The starting design was a 68-residue helical minibinder against ribosomal silencing factor RsfS from Halorhodospira.

Target sequence: MVVEELEQRIRESLDAIKAQDTVAIDVRGRTPVTDLIVVTTGTSRRHVHAVARNLVDEAKAVGLPPLGVEGDEPNSEWVLIDLGDAVVHVMTQESRDFYRLERMWEMDEACASTSSQ

Starting binder: ESYSARLNEKIEALRGIDDKAEIERRAAEIFEEVARKIRREESPEEAEKRIRLLKHRGEFLTFAIINQ

Co-folded model of the target and the binder:
């Protein structure tokens, strides 16, 4: 499955359960961990859990069971789902604003904060 | 209690250190400590699956702290 198809399937799953503000970042050539990082927002801790569970269930149904899931707990504000070629972060808005993870891979050089000189 | 919650707590405690390399080094030590615990408590196959994902989480937490 090519990365673009994987992204589309992930986005469809997230949209179907009304996750918000989904960003997908192609990280091939930047880290060996995975090919795609997806960050999405649940509207509450309960919604985060529901989004994560729905994504896991749909992945299993299409024959792509997740390699792992972390933080999948009823009150979690941040769940990670490892699909092998993609890692999906499901977060509350508060967590997302606090950590700003998507900037790690999409920031331009001025925003990289590699130097305060 | 989940390993991710433990990792989050320990890495979050690194806020306030000015030196990026020091944060990275300490975060790596914390991750290895959690990884050793996982290897003691889980089967080898399950441990490696969990460690892979926790390493990914640790890298994002470290990035977030450095760029705060």

All structures and outcomes here are predictions, with no experimental measurements behind them.

The binder's third helix lay across the target's β-sheet, with L53, H56 and R57 around target L80, and R50 and R52 forming salt bridges to target E70 and D82. Farther along, F60, L61, F63 and A64 met a largely hydrophobic patch including target W78, Y99 and M104. The first helix added hydrogen bonds to target E73 and Y99.

## Variant 1

F60V+L61I came out ahead of the start in the prediction and became the working design. In helix 3, the smaller V60 kept target W78, L101 and M104 but gave up H89 and W105, while I61 stayed against target W78 and Y99. Binder H56 gained packing with target H89, and binder N8 a hydrogen bond to target Y99. Removing the ring may have let the helix settle, though neither change was tested alone.

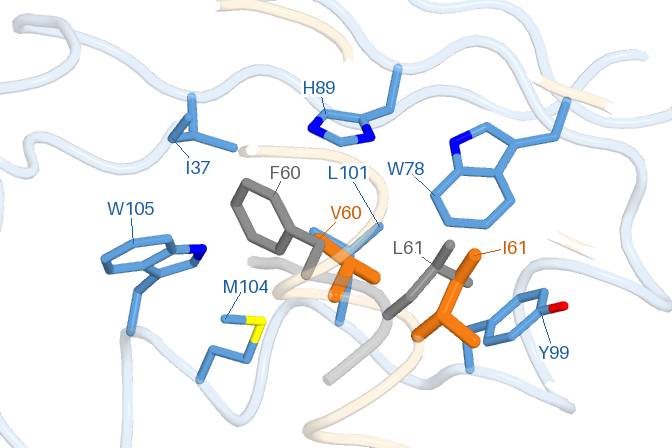
F60V+L61I near target W78, Y99 and M104, with old side chains gray, new ones orange and target residues blue. In every panel, a dashed line is a polar contact in that particular model; the text goes by what most predictions agree on, which may be fewer bonds.

## Variant 2

K49E ranked better and was kept. The helix 3 lysine had only grazed target L67, whereas glutamate rested against target L67, G68 and D82. The added packing may have outweighed the cost of bringing two negative charges together.

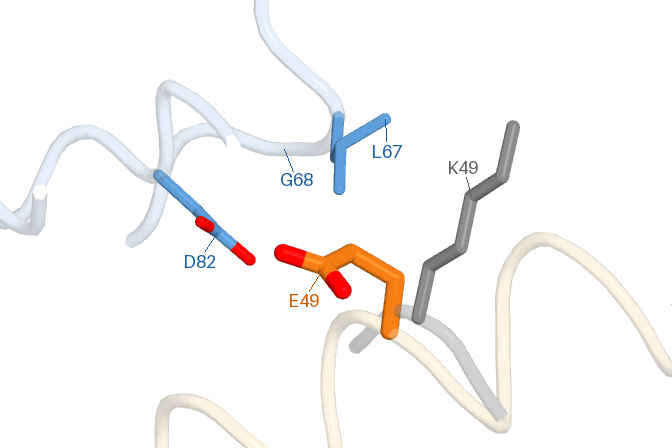
K49E beside target L67, G68 and D82.

## Variant 3

With E12L, predicted affinity was higher, and the change was carried forward. This helix 1 position traded a hydrogen bond to target Y99 for packing against target F98. Covering that aromatic ring with leucine was probably worth more than a polar bond competing with water.

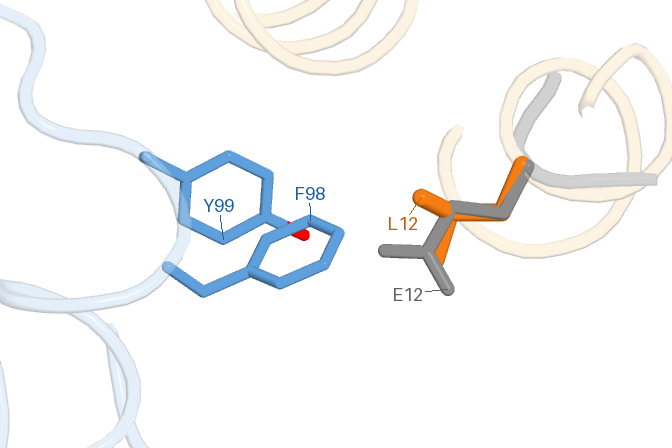
E12L beside target F98 and Y99.

## Variant 4

H56V+R57V was predicted to bind far worse and was dropped. In mid-helix 3, H56 had hydrogen-bonded to target H89 and touched V33 and W105, while V56 reached only target L80. V57 still met target W78 and L80 but lost the bond to the W78 backbone. Lost hydrogen bonds and valine's low helix propensity could both have contributed.

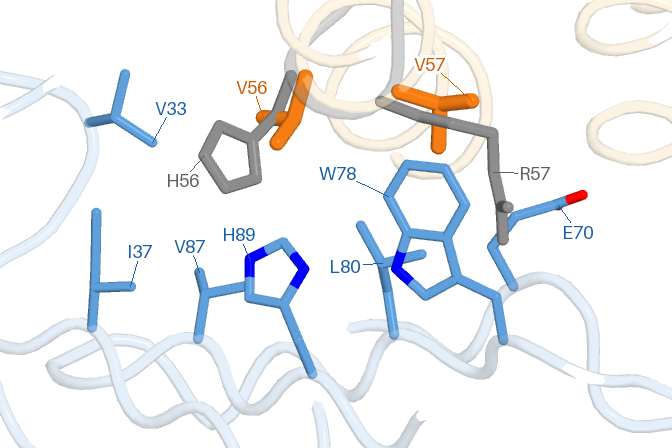
H56V+R57V among target V33, W78, L80 and H89.

## Variant 5

S2P+E48R ranked about the same, so the working design stood. At the start of helix 1, proline replaced a hydrogen bond to target E73 with packing on that residue, perhaps an even trade. Position 48 in helix 3 made no lasting target contact with either charge.

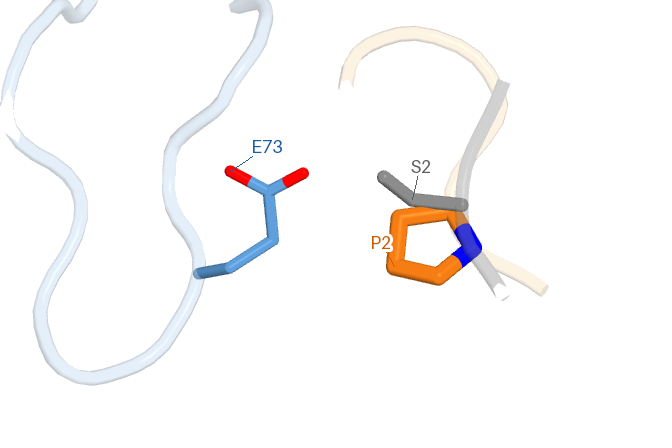
S2P next to target E73.

## Variant 6

S4Y came out behind in the prediction and was set aside. The helix 1 serine had hydrogen-bonded to target E70; tyrosine merely brushed target E70, E73, E77 and W78. The large ring apparently found no snug place on this acidic surface.

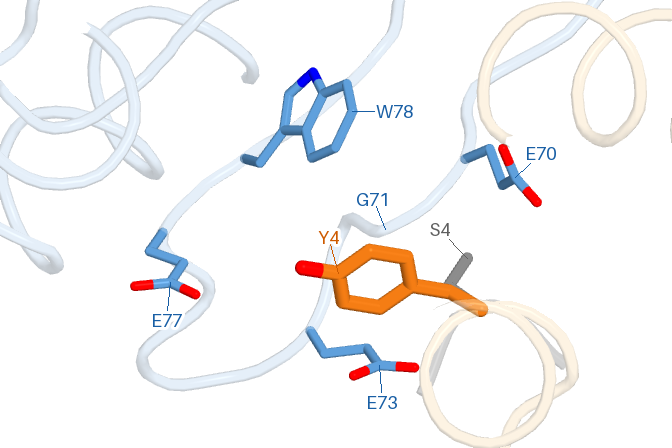
S4Y near target E70, E73, E77 and W78.

## Variant 7

Predicted affinity was much lower for L12A+E59D, which was discarded. Alanine no longer reached target F98, and binder Q68 lost its bond to that residue's backbone. Position 59 in helix 3 only skimmed target M104 before and after. The missing leucine was thus the likelier cause, although aspartate also tends to weaken helices.

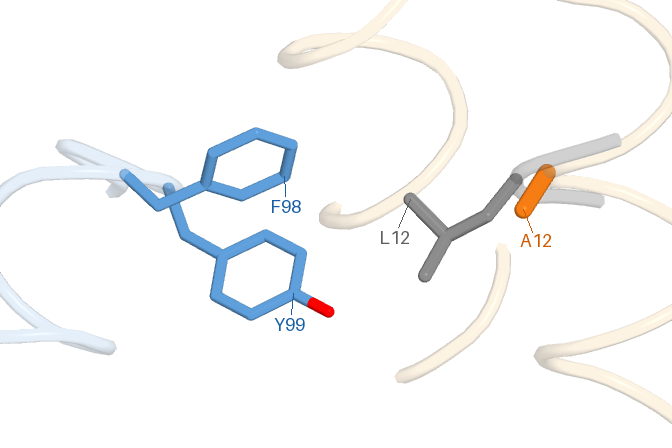
L12A opposite target F98 and Y99.

## Variant 8

S2H+R50K+R52K+R57W ranked far worse and was not kept. H2 lost the hydrogen bond to target E73, and K50 the salt bridge to target E70. K52 still paired with target D82 but released the V33 backbone, while W57 lay against target E70, W78 and L80 without arginine's backbone bond. The combined polar losses probably mattered, but no single change could be blamed.

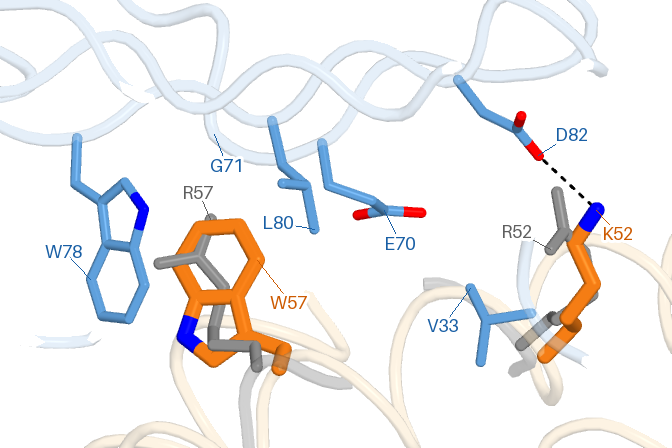
R52K+R57W with target V33, W78, L80 and D82.

## Variant 9

L12I+E49W+R57F+A64L fell far behind in the prediction and was dropped. I12 touched target F98 and Y99, W49 lay along target L67 to V69, and L64 stayed on target Y99. F57 kept its packing but lost the bond to the target W78 backbone. Although helix 1 gained hydrogen bonds, binder L53 lost target G68 and E70, and binder H56 its packing with target H89. The bulkier side chains may have lifted the middle of helix 3.

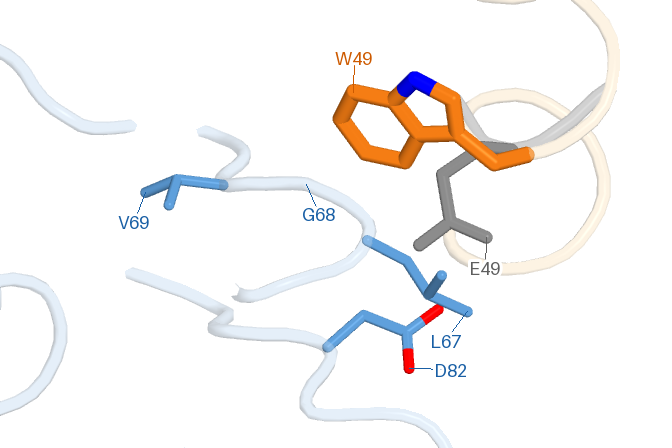
E49W beside target L67, G68, V69 and D82.

## Variant 10

E1S+E48R+R57K+Q68N was predicted to bind better and became the working design. K57 preserved the packing on target W78 and L80 without the backbone bond. The terminal S1 and N68 made only glancing contacts, the latter giving up a bond to target F98, and R48 made no steady contact. Binder N8 bonded to target Y99 and binder R15 met target F98, while binder S4 and E49 lost contacts. This mixed picture did not clearly explain the gain.

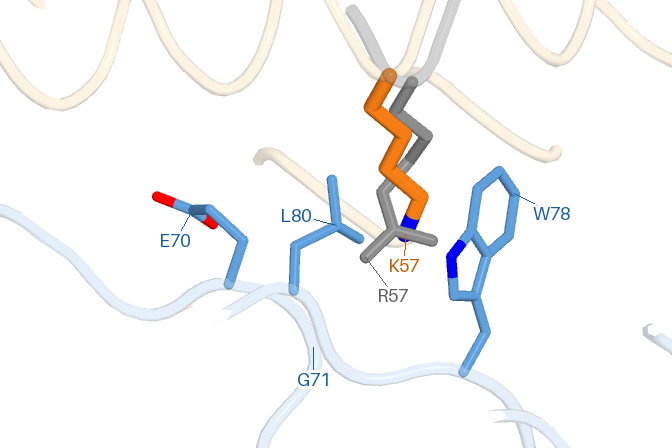
R57K near target E70, W78 and L80.

## Variant 11

L54H ranked far worse and was rejected. The helix 3 leucine had rested on target E70; with histidine, the binder could not be placed reliably. A rigid, polar ring may have fitted poorly, but there were no dependable contacts to confirm this.

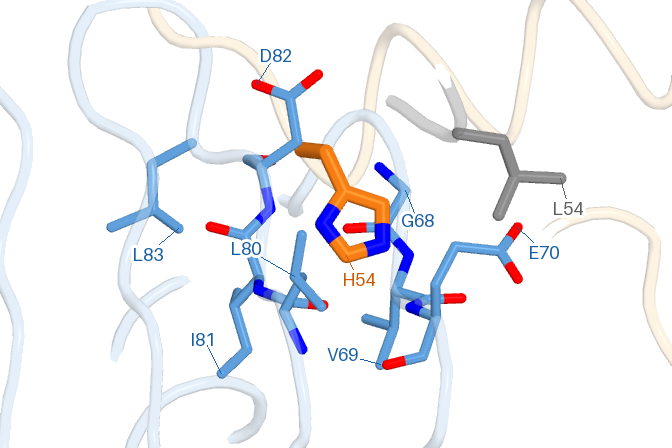
L54H laid onto the earlier design's pose, near target V69, E70 and L80.

## Variant 12

R52A+K57L+E59D+I61V lowered predicted affinity, leaving the working design unchanged. A52 lost both the salt bridge to target D82 and the bond to the target V33 backbone. L57, D59 and V61 kept their predecessors' partners, but binder R15 slipped off target F98 and binder V60 off target Y99. Losing the arginine was a plausible cause, though not isolated.

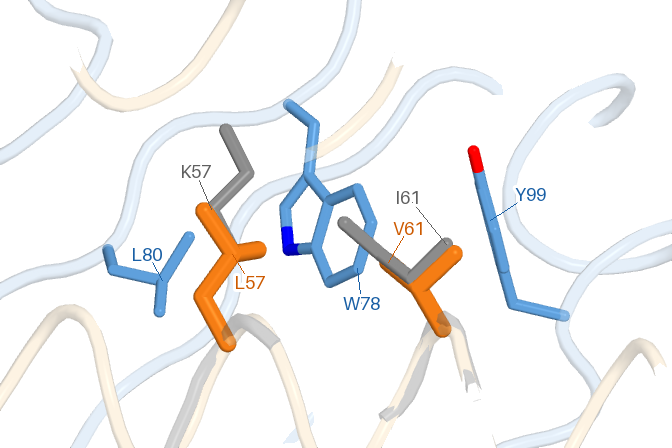
K57L+I61V against target W78, L80 and Y99.

## Variant 13

F63I was predicted to bind much worse and was dropped. Late in helix 3, phenylalanine had spanned target R103 and M104, whereas isoleucine reached only M104. The binder shifted, and its N8 lost the bond to target Y99, suggesting that the ring helped hold the whole arrangement in place.

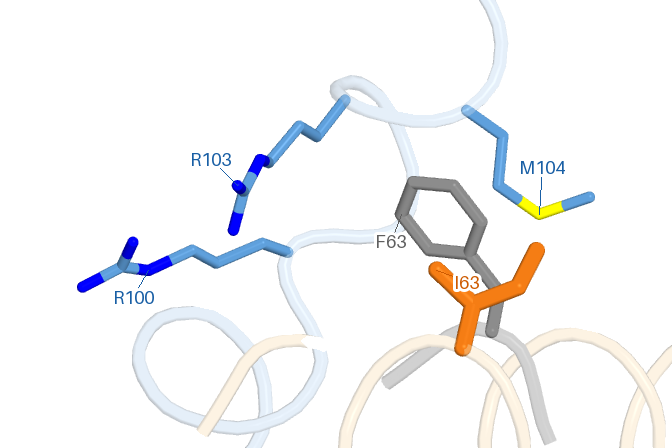
F63I beside target R100, R103 and M104.

## Variant 14

H56Q came out far behind in the prediction and was not adopted. Histidine had nestled against target V33 and H89, hydrogen-bonding to the latter; with glutamine, the binder's placement became uncertain. Since glutamine can also form hydrogen bonds, the ring's shape probably mattered along with its polarity.

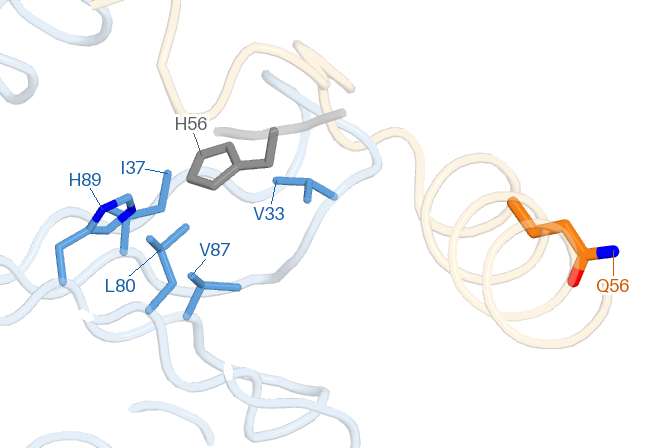
H56Q laid onto the earlier design's pose, near target V33, V87 and H89.

## Variant 15

H56F+V60F ranked far worse and was discarded. F56 touched target V33, I37 and V87 but could not hydrogen-bond to H89. F60 regained target H89 and W105 while losing Y99, and binder L53 left target L80. Two phenyl rings a turn apart may have crowded the interface, compounding the missing bond.

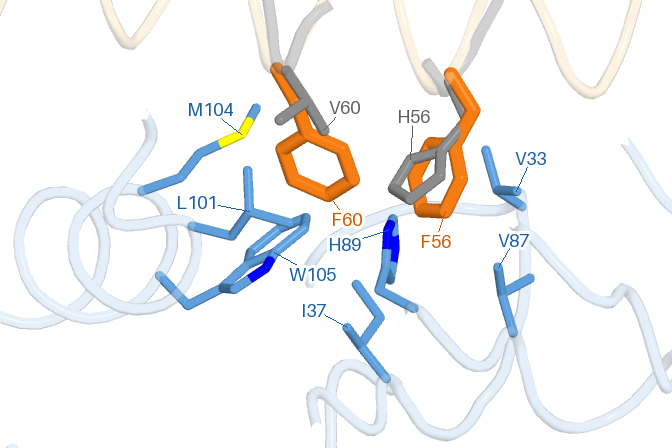
H56F+V60F among target V33, V87, H89, M104 and W105.

## Variant 16

With L12F, predicted affinity was lower, so leucine stayed. Both side chains lay against target F98, and the contacts did not explain the difference. Leucine may simply have fitted the space better.

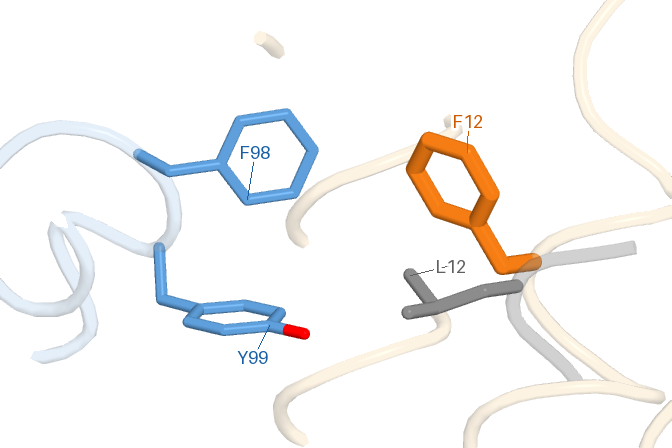
L12F next to target F98 and Y99.

## The resulting design

The best design was variant 10, carrying E1S+E12L+E48R+K49E+R57K+V60 and I61 in place of the original residues, together with Q68N. It ranked far better than the start, and its interface was predicted with confidence.

Final binder: SSYSARLNEKILALRGIDDKAEIERRAAEIFEEVARKIRREESPEEARERIRLLKHKGEVITFAIINN

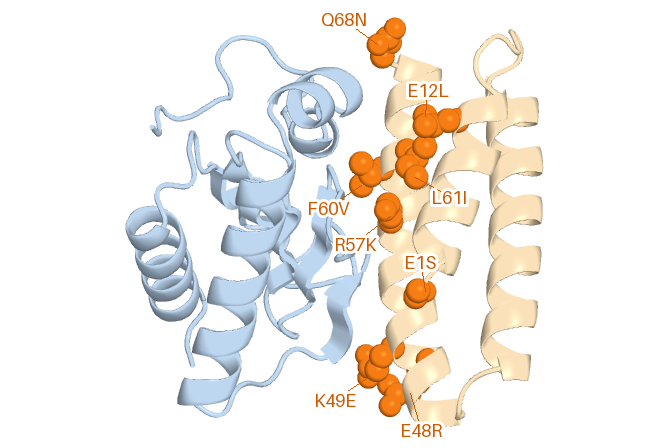
The final complex, with the target pale blue, the binder pale orange and side chains that differ from the start as orange spheres.

Against RsfS, the predictions favored an interface carried by helix 3. Over the sheet, this meant leucines at binder positions 53 and 54, arginines at 50 and 52 pairing with target E70 and D82, and histidine at 56 bonding to target H89. Glutamate was preferred to lysine at 49, and every working design had a long, basic side chain at 57 across target W78 and L80.

On the hydrophobic patch, the predictions favored the compact binder pair V60 and I61, an aromatic ring at 63 against target R103 and M104, and leucine at 12 covering target F98. They argued against tyrosine at 4, phenylalanine at 12, histidine at 54, isoleucine at 63 and replacing H56. Combinations that removed the binder's salt bridges or made position 57 hydrophobic also ranked worse, though those changes were never tested singly.